# Tuning a minibinder against RusA

The starting design is a 94-residue minibinder that lays its β-sheet against the crossover junction endodeoxyribonuclease RusA from Pseudomonas sp. RIT 411. All structures and binding effects here are computational predictions, with no experimental measurement behind them.

Target sequence: MTEILLPWPPSNNTYYRRVGAKTLISEKGRQYTRVVTQLCVVAKLARRDGRLQVVITACPPDRRQRDLDNMLKGLLDALTHGGAWIDDSQIDDLRIVRGPVTAGGTVSIQIEEISA

Starting binder: MKKLEKQYVLIIPDVTFESKKQMELLRELVKKNKFVDRVGLAKLSDEGFDYTVIIVFKKGISLEKAKKAEKEIRKLLKKFKKNLASAKYSILKN

Here is the predicted structure of the unmutated complex.
Amino acid sequence: MTEILLPWPPSNNTYYRRVGAKTLISEKGRQYTRVVTQLCVVAKLARRDGRLQVVITACPPDRRQRDLDNMLKGLLDALTHGGAWIDDSQIDDLRIVRGPVTAGGTVSIQIEEISA
Amino acid sequence: MKKLEKQYVLIIPDVTFESKKQMELLRELVKKNKFVDRVGLAKLSDEGFDYTVIIVFKKGISLEKAKKAEKEIRKLLKKFKKNLASAKYSILKN
């Protein structure tokens, strides 16, 4: 089981940008992904080909109302790119929970392999 | 009854280096701090030398000691005209 705290991700609307009919990763999304990638490297995460349980605790930077999953797609994309797993299709149990307001914001990522 | 031991991680956004040589020198000097385990550098753009600096402190180092090390690291970087923005602490448990 691995736990790592990441910086507060950009919202999905900020992580991506539209160019005509296409949706691309924005500069802020790429910067976040590079930080997440390096965090995965320094955490020495080993890519696994097994089934995963992933628990995300979203601790927002302030008390403004936000949808719980407002940043989830971008966050999972960054983690996949960073090598937390091979493919997000490995995730059989995904939970996102609202955590306490934390200055600057953070997300806690817990990763565990599912037995059999 | 395996106990996961945490490591504090210091994240310093948006550090601009003047060259690759300066970046490598400063990374090595930061790694010499007795509380530092390893240093990661997340390049923010394809052009230039703008990085998020990621410092992992050794297992068992308290937050107080990590903050002391941060002050020492900031003094070192100030000698190279790096006035750092507010850094943020993260936690790693493996």

The binder's fourth strand pairs with the target strand carrying E3 and L5, while its second and third strands cover the target helix bearing V35, Q38, L39 and V42. Each round changes the incumbent, the best design so far.

## Round 1: L41I

Q: Binder L41, in the second strand, only grazes target Q38. What does isoleucine do here?

A: It is predicted to be severely damaging, and no reliable binding pose emerges. The contacts don't explain this, though branching near the backbone may disturb the strand.

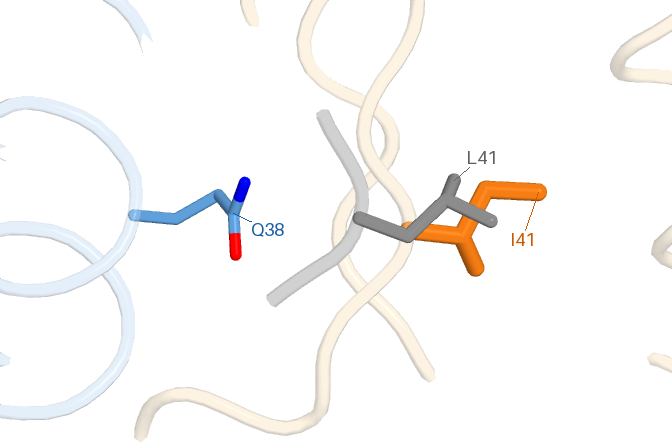
L41I near target Q38, overlaid on the earlier pose, with the old side chain gray, the new one orange and target residues blue. Each close-up shows one of several predicted models, with close polar atoms joined by dashes; the discussion ignores those that don't recur across predictions.

## Round 2: V56A

Q: Binder V56, in the third strand, rests against target V42. How does alanine compare?

A: The modelled interface improves, and V56A is kept. Alanine still touches V42, binder R38 trades a hydrogen bond to that residue's backbone for packing, and binder V9 reaches target L39. The smaller side chain may let the sheet settle closer.

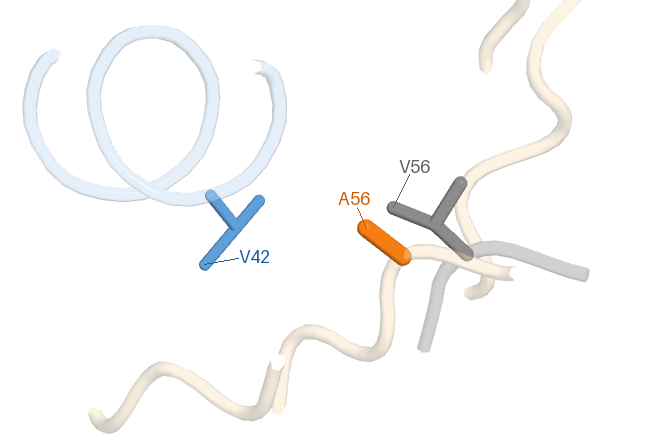
V56A beside target V42.

## Round 3: T52V

Q: Binder T52, also in the third strand, contacts target V35. What if a methyl replaces its hydroxyl?

A: Predicted affinity is lower. Valine still meets V35, but binder I91 loses its backbone bond to target L5, and binder V9 and N94 also lose contacts. The sheet may sit slightly differently.

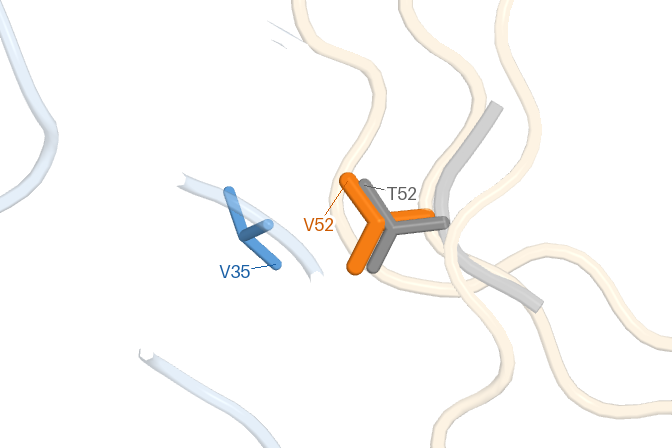
T52V beside target V35.

## Round 4: L41T + I54Q

Q: Binder L41 brushes target Q38, while binder I54 lies against target V35, Q38, L39 and V42. What happens when both become polar?

A: The pair is predicted to be strongly deleterious, leaving no trustworthy pose. Glutamine may suit this largely hydrophobic patch poorly, and threonine repeats the branching of L41I. Either could be responsible.

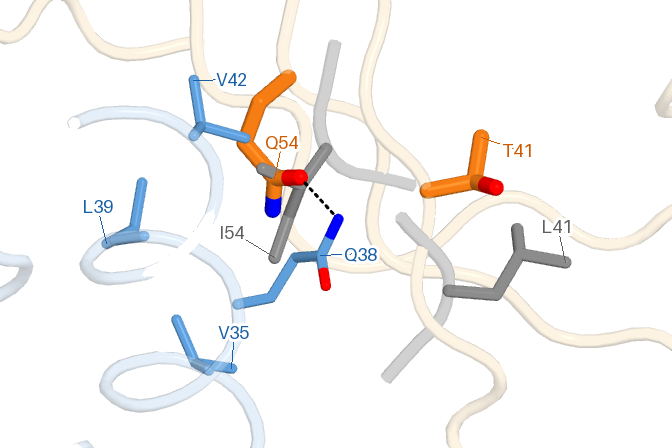
L41T + I54Q with target V35, Q38, L39 and V42.

## Round 5: I11Q + K93L

Q: Binder I11, in the first strand, touches target P7 and L39. Binder K93 holds target E3 through packing, a backbone bond and a salt bridge. How do glutamine and leucine fare?

A: Predicted affinity is far lower, and the binder has no dependable placement. A hydrophobic contact and a charge pair are given up together, so their costs cannot be separated.

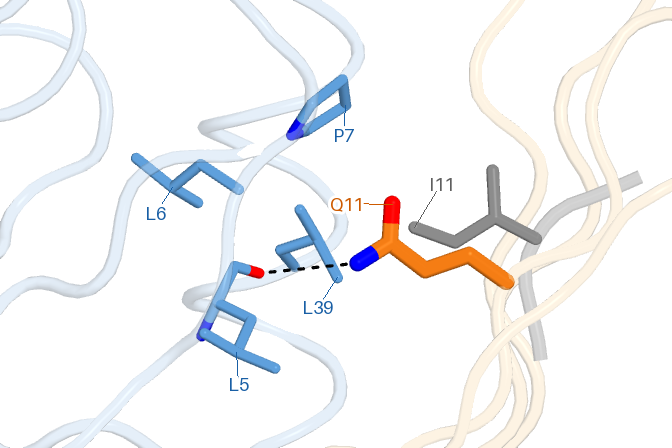
I11Q near target P7 and L39.

## Round 6: N94L

Q: The binder's terminal N94 hydrogen-bonds to target T2. What follows from a leucine there?

A: The modelled interface deteriorates sharply. Leucine settles against target I4 and A43, the pose shifts, and binder S90 and I91 lose their bonds to the target L5 backbone. Seeking a hydrophobic niche may pull the strand out of line.

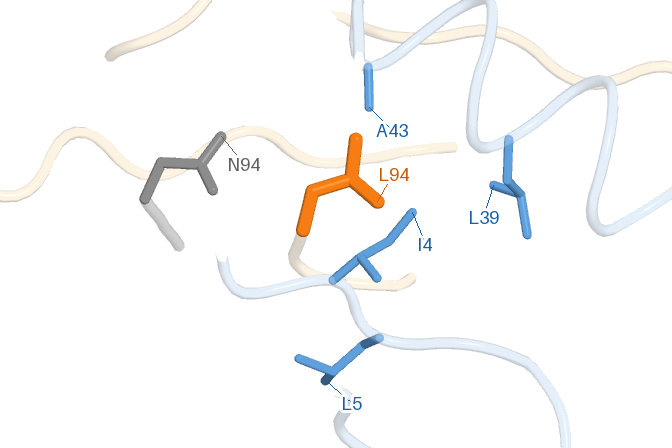
N94L near target I4 and A43, with the old binder overlaid on the new pose.

## Round 7: K43P + I91Y

Q: Binder K43 bonds through its backbone to target R34, and binder I91 pairs with and leans on target L5. What do proline and tyrosine bring?

A: They are predicted to be beneficial, and both carry forward. Proline keeps the bond and adds packing against R34. Tyrosine retains the L5 contacts while touching and hydrogen-bonding to target E3. Either addition could outweigh the contacts lost elsewhere.

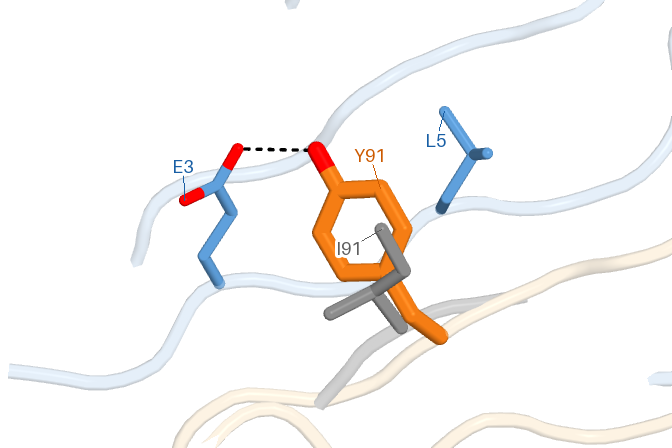
I91Y with target E3 and L5.

## Round 8: L92V

Q: Binder L92, in the fourth strand, touches target I4, L39 and A43. What is the effect of shortening it to valine?

A: The change is predicted to be advantageous and joins the incumbent. Valine touches only A43, so added contact is not the explanation. Its preference for β-strands may help.

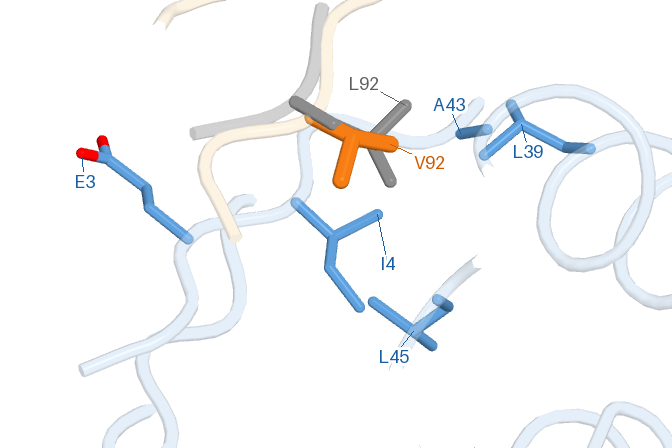
L92V near target I4, L39 and A43.

## Round 9: P43A + K88L

Q: Binder P43 bonds to and presses against target R34. Binder K88 touches target G104 and hydrogen-bonds to its backbone. How do alanine and leucine perform?

A: Predicted affinity falls steeply. Alanine keeps only the backbone bond, and leucine loses G104, merely skimming target P7. Both losses plausibly contribute.

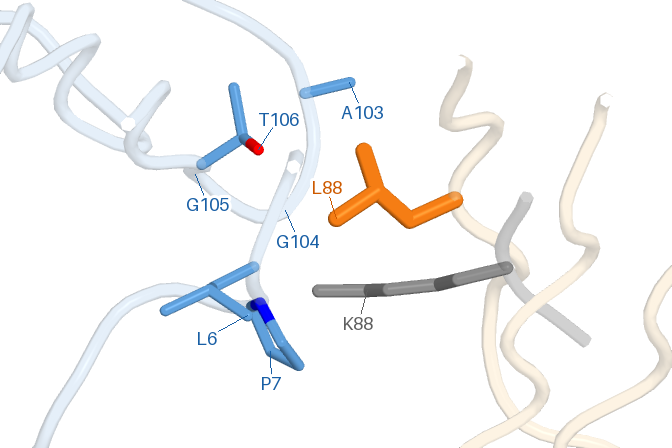
K88L near target P7 and G104.

## Round 10: L44M + V92E

Q: Binder L44, in a loop, bonds through its backbone to target Q31, and binder V92 meets target A43. What comes of methionine and glutamate?

A: Together they are predicted to be highly damaging. Methionine keeps the bond and adds packing, but glutamate finds no lasting partner, the pose shifts, and binder Y91 loses its hydrogen bond to target E3. A charge facing a hydrophobic patch is the likelier cause.

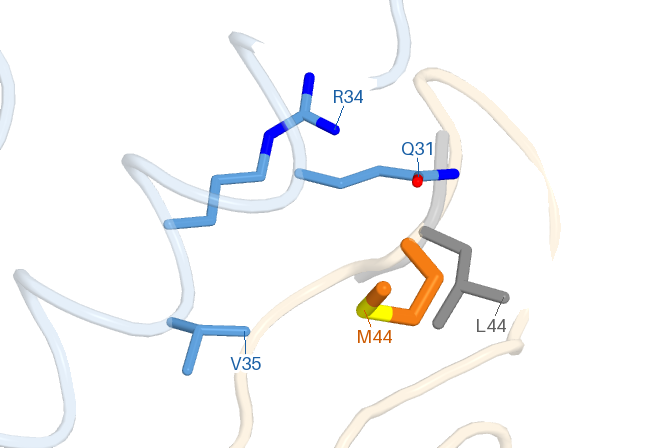
L44M near target Q31, R34 and V35.

## Round 11: I54V + N94Q

Q: Binder I54 now contacts target V35 and Q38, and binder N94 bonds to the target A43 backbone. What if the first shrinks and the second lengthens?

A: The modelled interface improves, and both changes stay. Valine sits against target Q38 and L39. Glutamine touches target T2 and L45 and bonds to the backbones of A43, K44 and A46, although binder K93 loses its salt bridge. Glutamine's reach may help, but neither change is isolated.

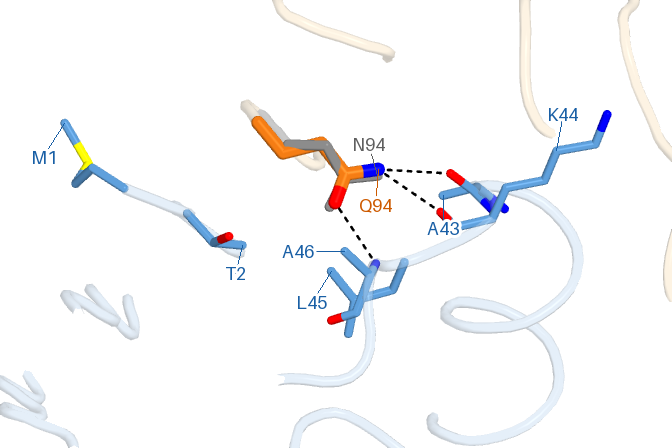
N94Q with target T2, A43, K44, L45 and A46.

## Round 12: L44F + Y91L

Q: Binder L44 has its backbone bond to target Q31, while binder Y91 engages target E3 and L5. How do phenylalanine and leucine behave?

A: They are predicted to be severely deleterious. The binder adopts a different pose, with phenylalanine against target W8 and P61 and leucine lacking any stable contact. Losing tyrosine may loosen the strand pairing, or the new ring may favor another site.

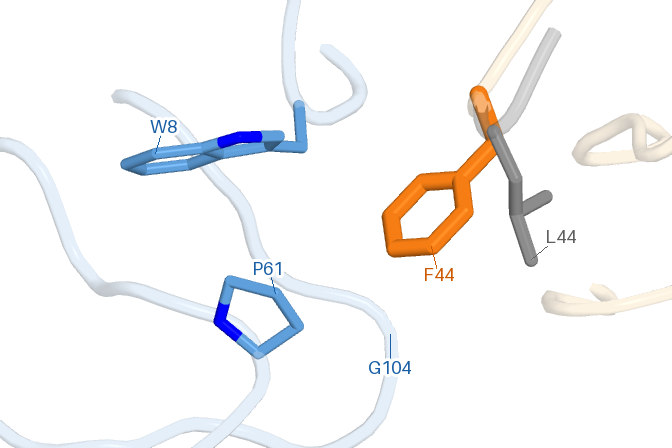
L44F near target W8 and P61, with the old binder overlaid on the new pose.

## Round 13: S90A

Q: Binder S90, in the fourth strand, hydrogen-bonds to the target L5 backbone. What does removing its hydroxyl do?

A: It is predicted to be neutral, so the incumbent stands. Alanine lightly brushes target L5 and L39, and the hydroxyl's bond appears dispensable.

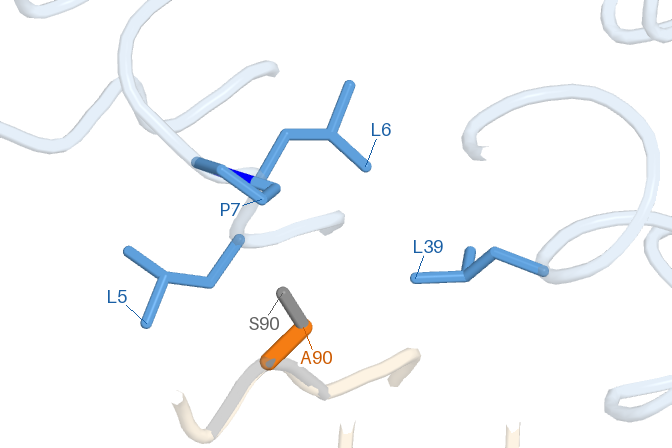
S90A near target L5 and L39.

## Round 14: L44M

Q: Binder L44 still bonds to target Q31. What does methionine do alone?

A: Predicted affinity is about the same, and leucine stays. The backbone bond survives, and binder D46 gains a salt bridge to target R30. This points to V92E as the problem in round 10, though the incumbent has since changed.

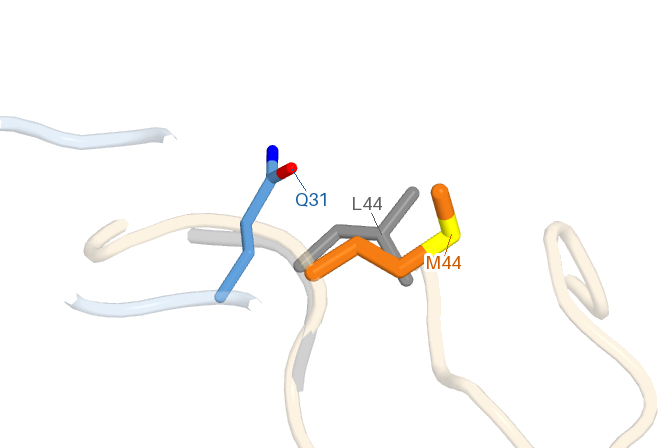
L44M beside target Q31.

## Round 15: S90L

Q: What if leucine replaces binder S90 and its bond to the target L5 backbone?

A: The modelled interface is comparable, so serine remains. Leucine nestles against target L5, L6, P7 and L39, but binder I11 and V54 lose hydrophobic contacts. The gains and losses may cancel.

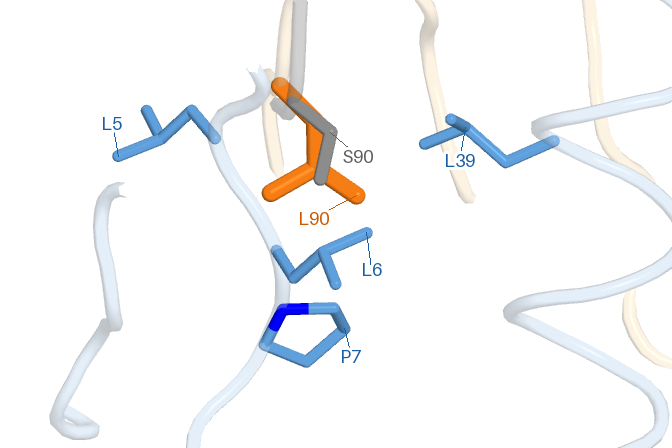
S90L among target L5, L6, P7 and L39.

## Round 16: L4Q

Q: Binder L4, in a loop, makes only glancing contact with target M1. How does glutamine fare?

A: It is predicted to be tolerated, without displacing the incumbent. Glutamine bonds to the M1 backbone, but a peripheral hydrogen bond probably gains little over bonding to water.

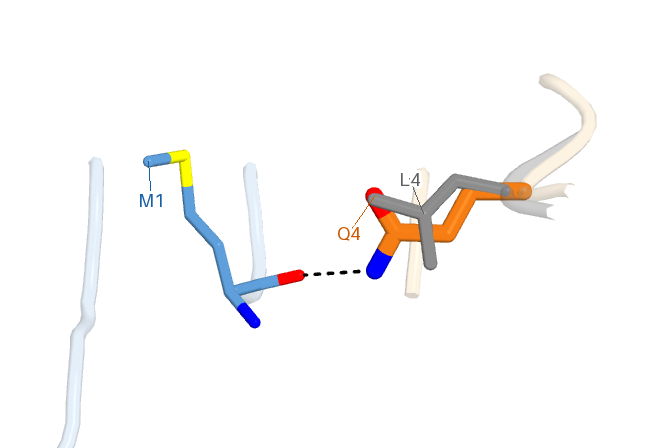
L4Q beside target M1.

## Round 17: L44K + Q94E

Q: Binder L44 bonds to target Q31, and binder Q94 spans target T2 and A43 through A46. What happens when both take a charge?

A: Predicted affinity hardly moves, and neither change is adopted. Lysine lies against Q31 without the backbone bond, while glutamate bonds to T2 and the A46 backbone. Position 94 may need hydrogen bonding more than any particular partner.

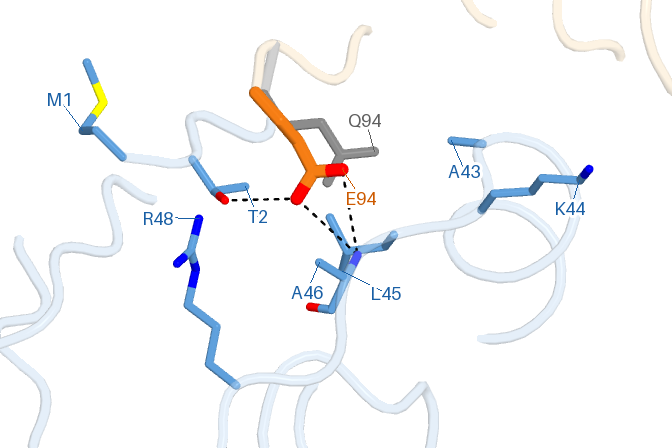
Q94E near target T2 and A46.

## Round 18: Y8F + K93S

Q: Binder Y8 has no persistent target contact, and binder K93 pairs with target E3 through its backbone. What do phenylalanine and serine change?

A: The pair is predicted to be neutral and is not kept. Phenylalanine also stays off the target, and serine preserves the pairing, suggesting that lysine's charge is unnecessary here.

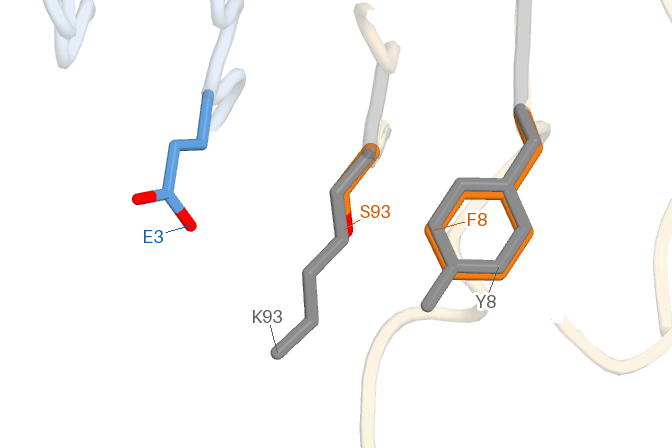
Y8F + K93S with target E3.

## The resulting design

The best design comes from round 11 and carries K43P + I54V + V56A + I91Y + L92V + N94Q. Its interface is confidently modelled, and its predicted affinity is far higher than the starting design's.

Final binder: MKKLEKQYVLIIPDVTFESKKQMELLRELVKKNKFVDRVGLAPLSDEGFDYTVVIAFKKGISLEKAKKAEKEIRKLLKKFKKNLASAKYSYVKQ

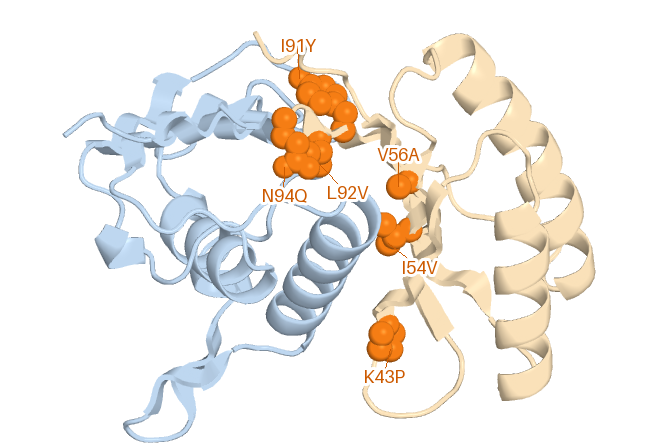
The final complex, with the target pale blue, the binder pale orange and side chains that differ from the start as orange spheres.

## What this target wants

The predictions favor a binder strand paired with target E3 and L5 through positions 91 and 93, with tyrosine at 91 also reaching E3. Against the target helix they favor compact hydrophobic side chains: valine at binder 54 and 92, and alanine at 56. Threonine suits binder 52 opposite target V35, proline fits at 43 against target R34, and 94 suits a long polar side chain that reaches the target backbone around A46. The evidence for 43, 54 and 91 comes from paired changes.

Binder positions 4 and 90 look flexible, and 44 accepts methionine or lysine, but new contacts there bring no clear predicted gain. The predictions argue against isoleucine at 41, valine at 52, leucine at 94 and probably a charge at 92. More tentatively, they discourage polar replacements at 11 and 54, leucine at 88 or 91, and phenylalanine at 44.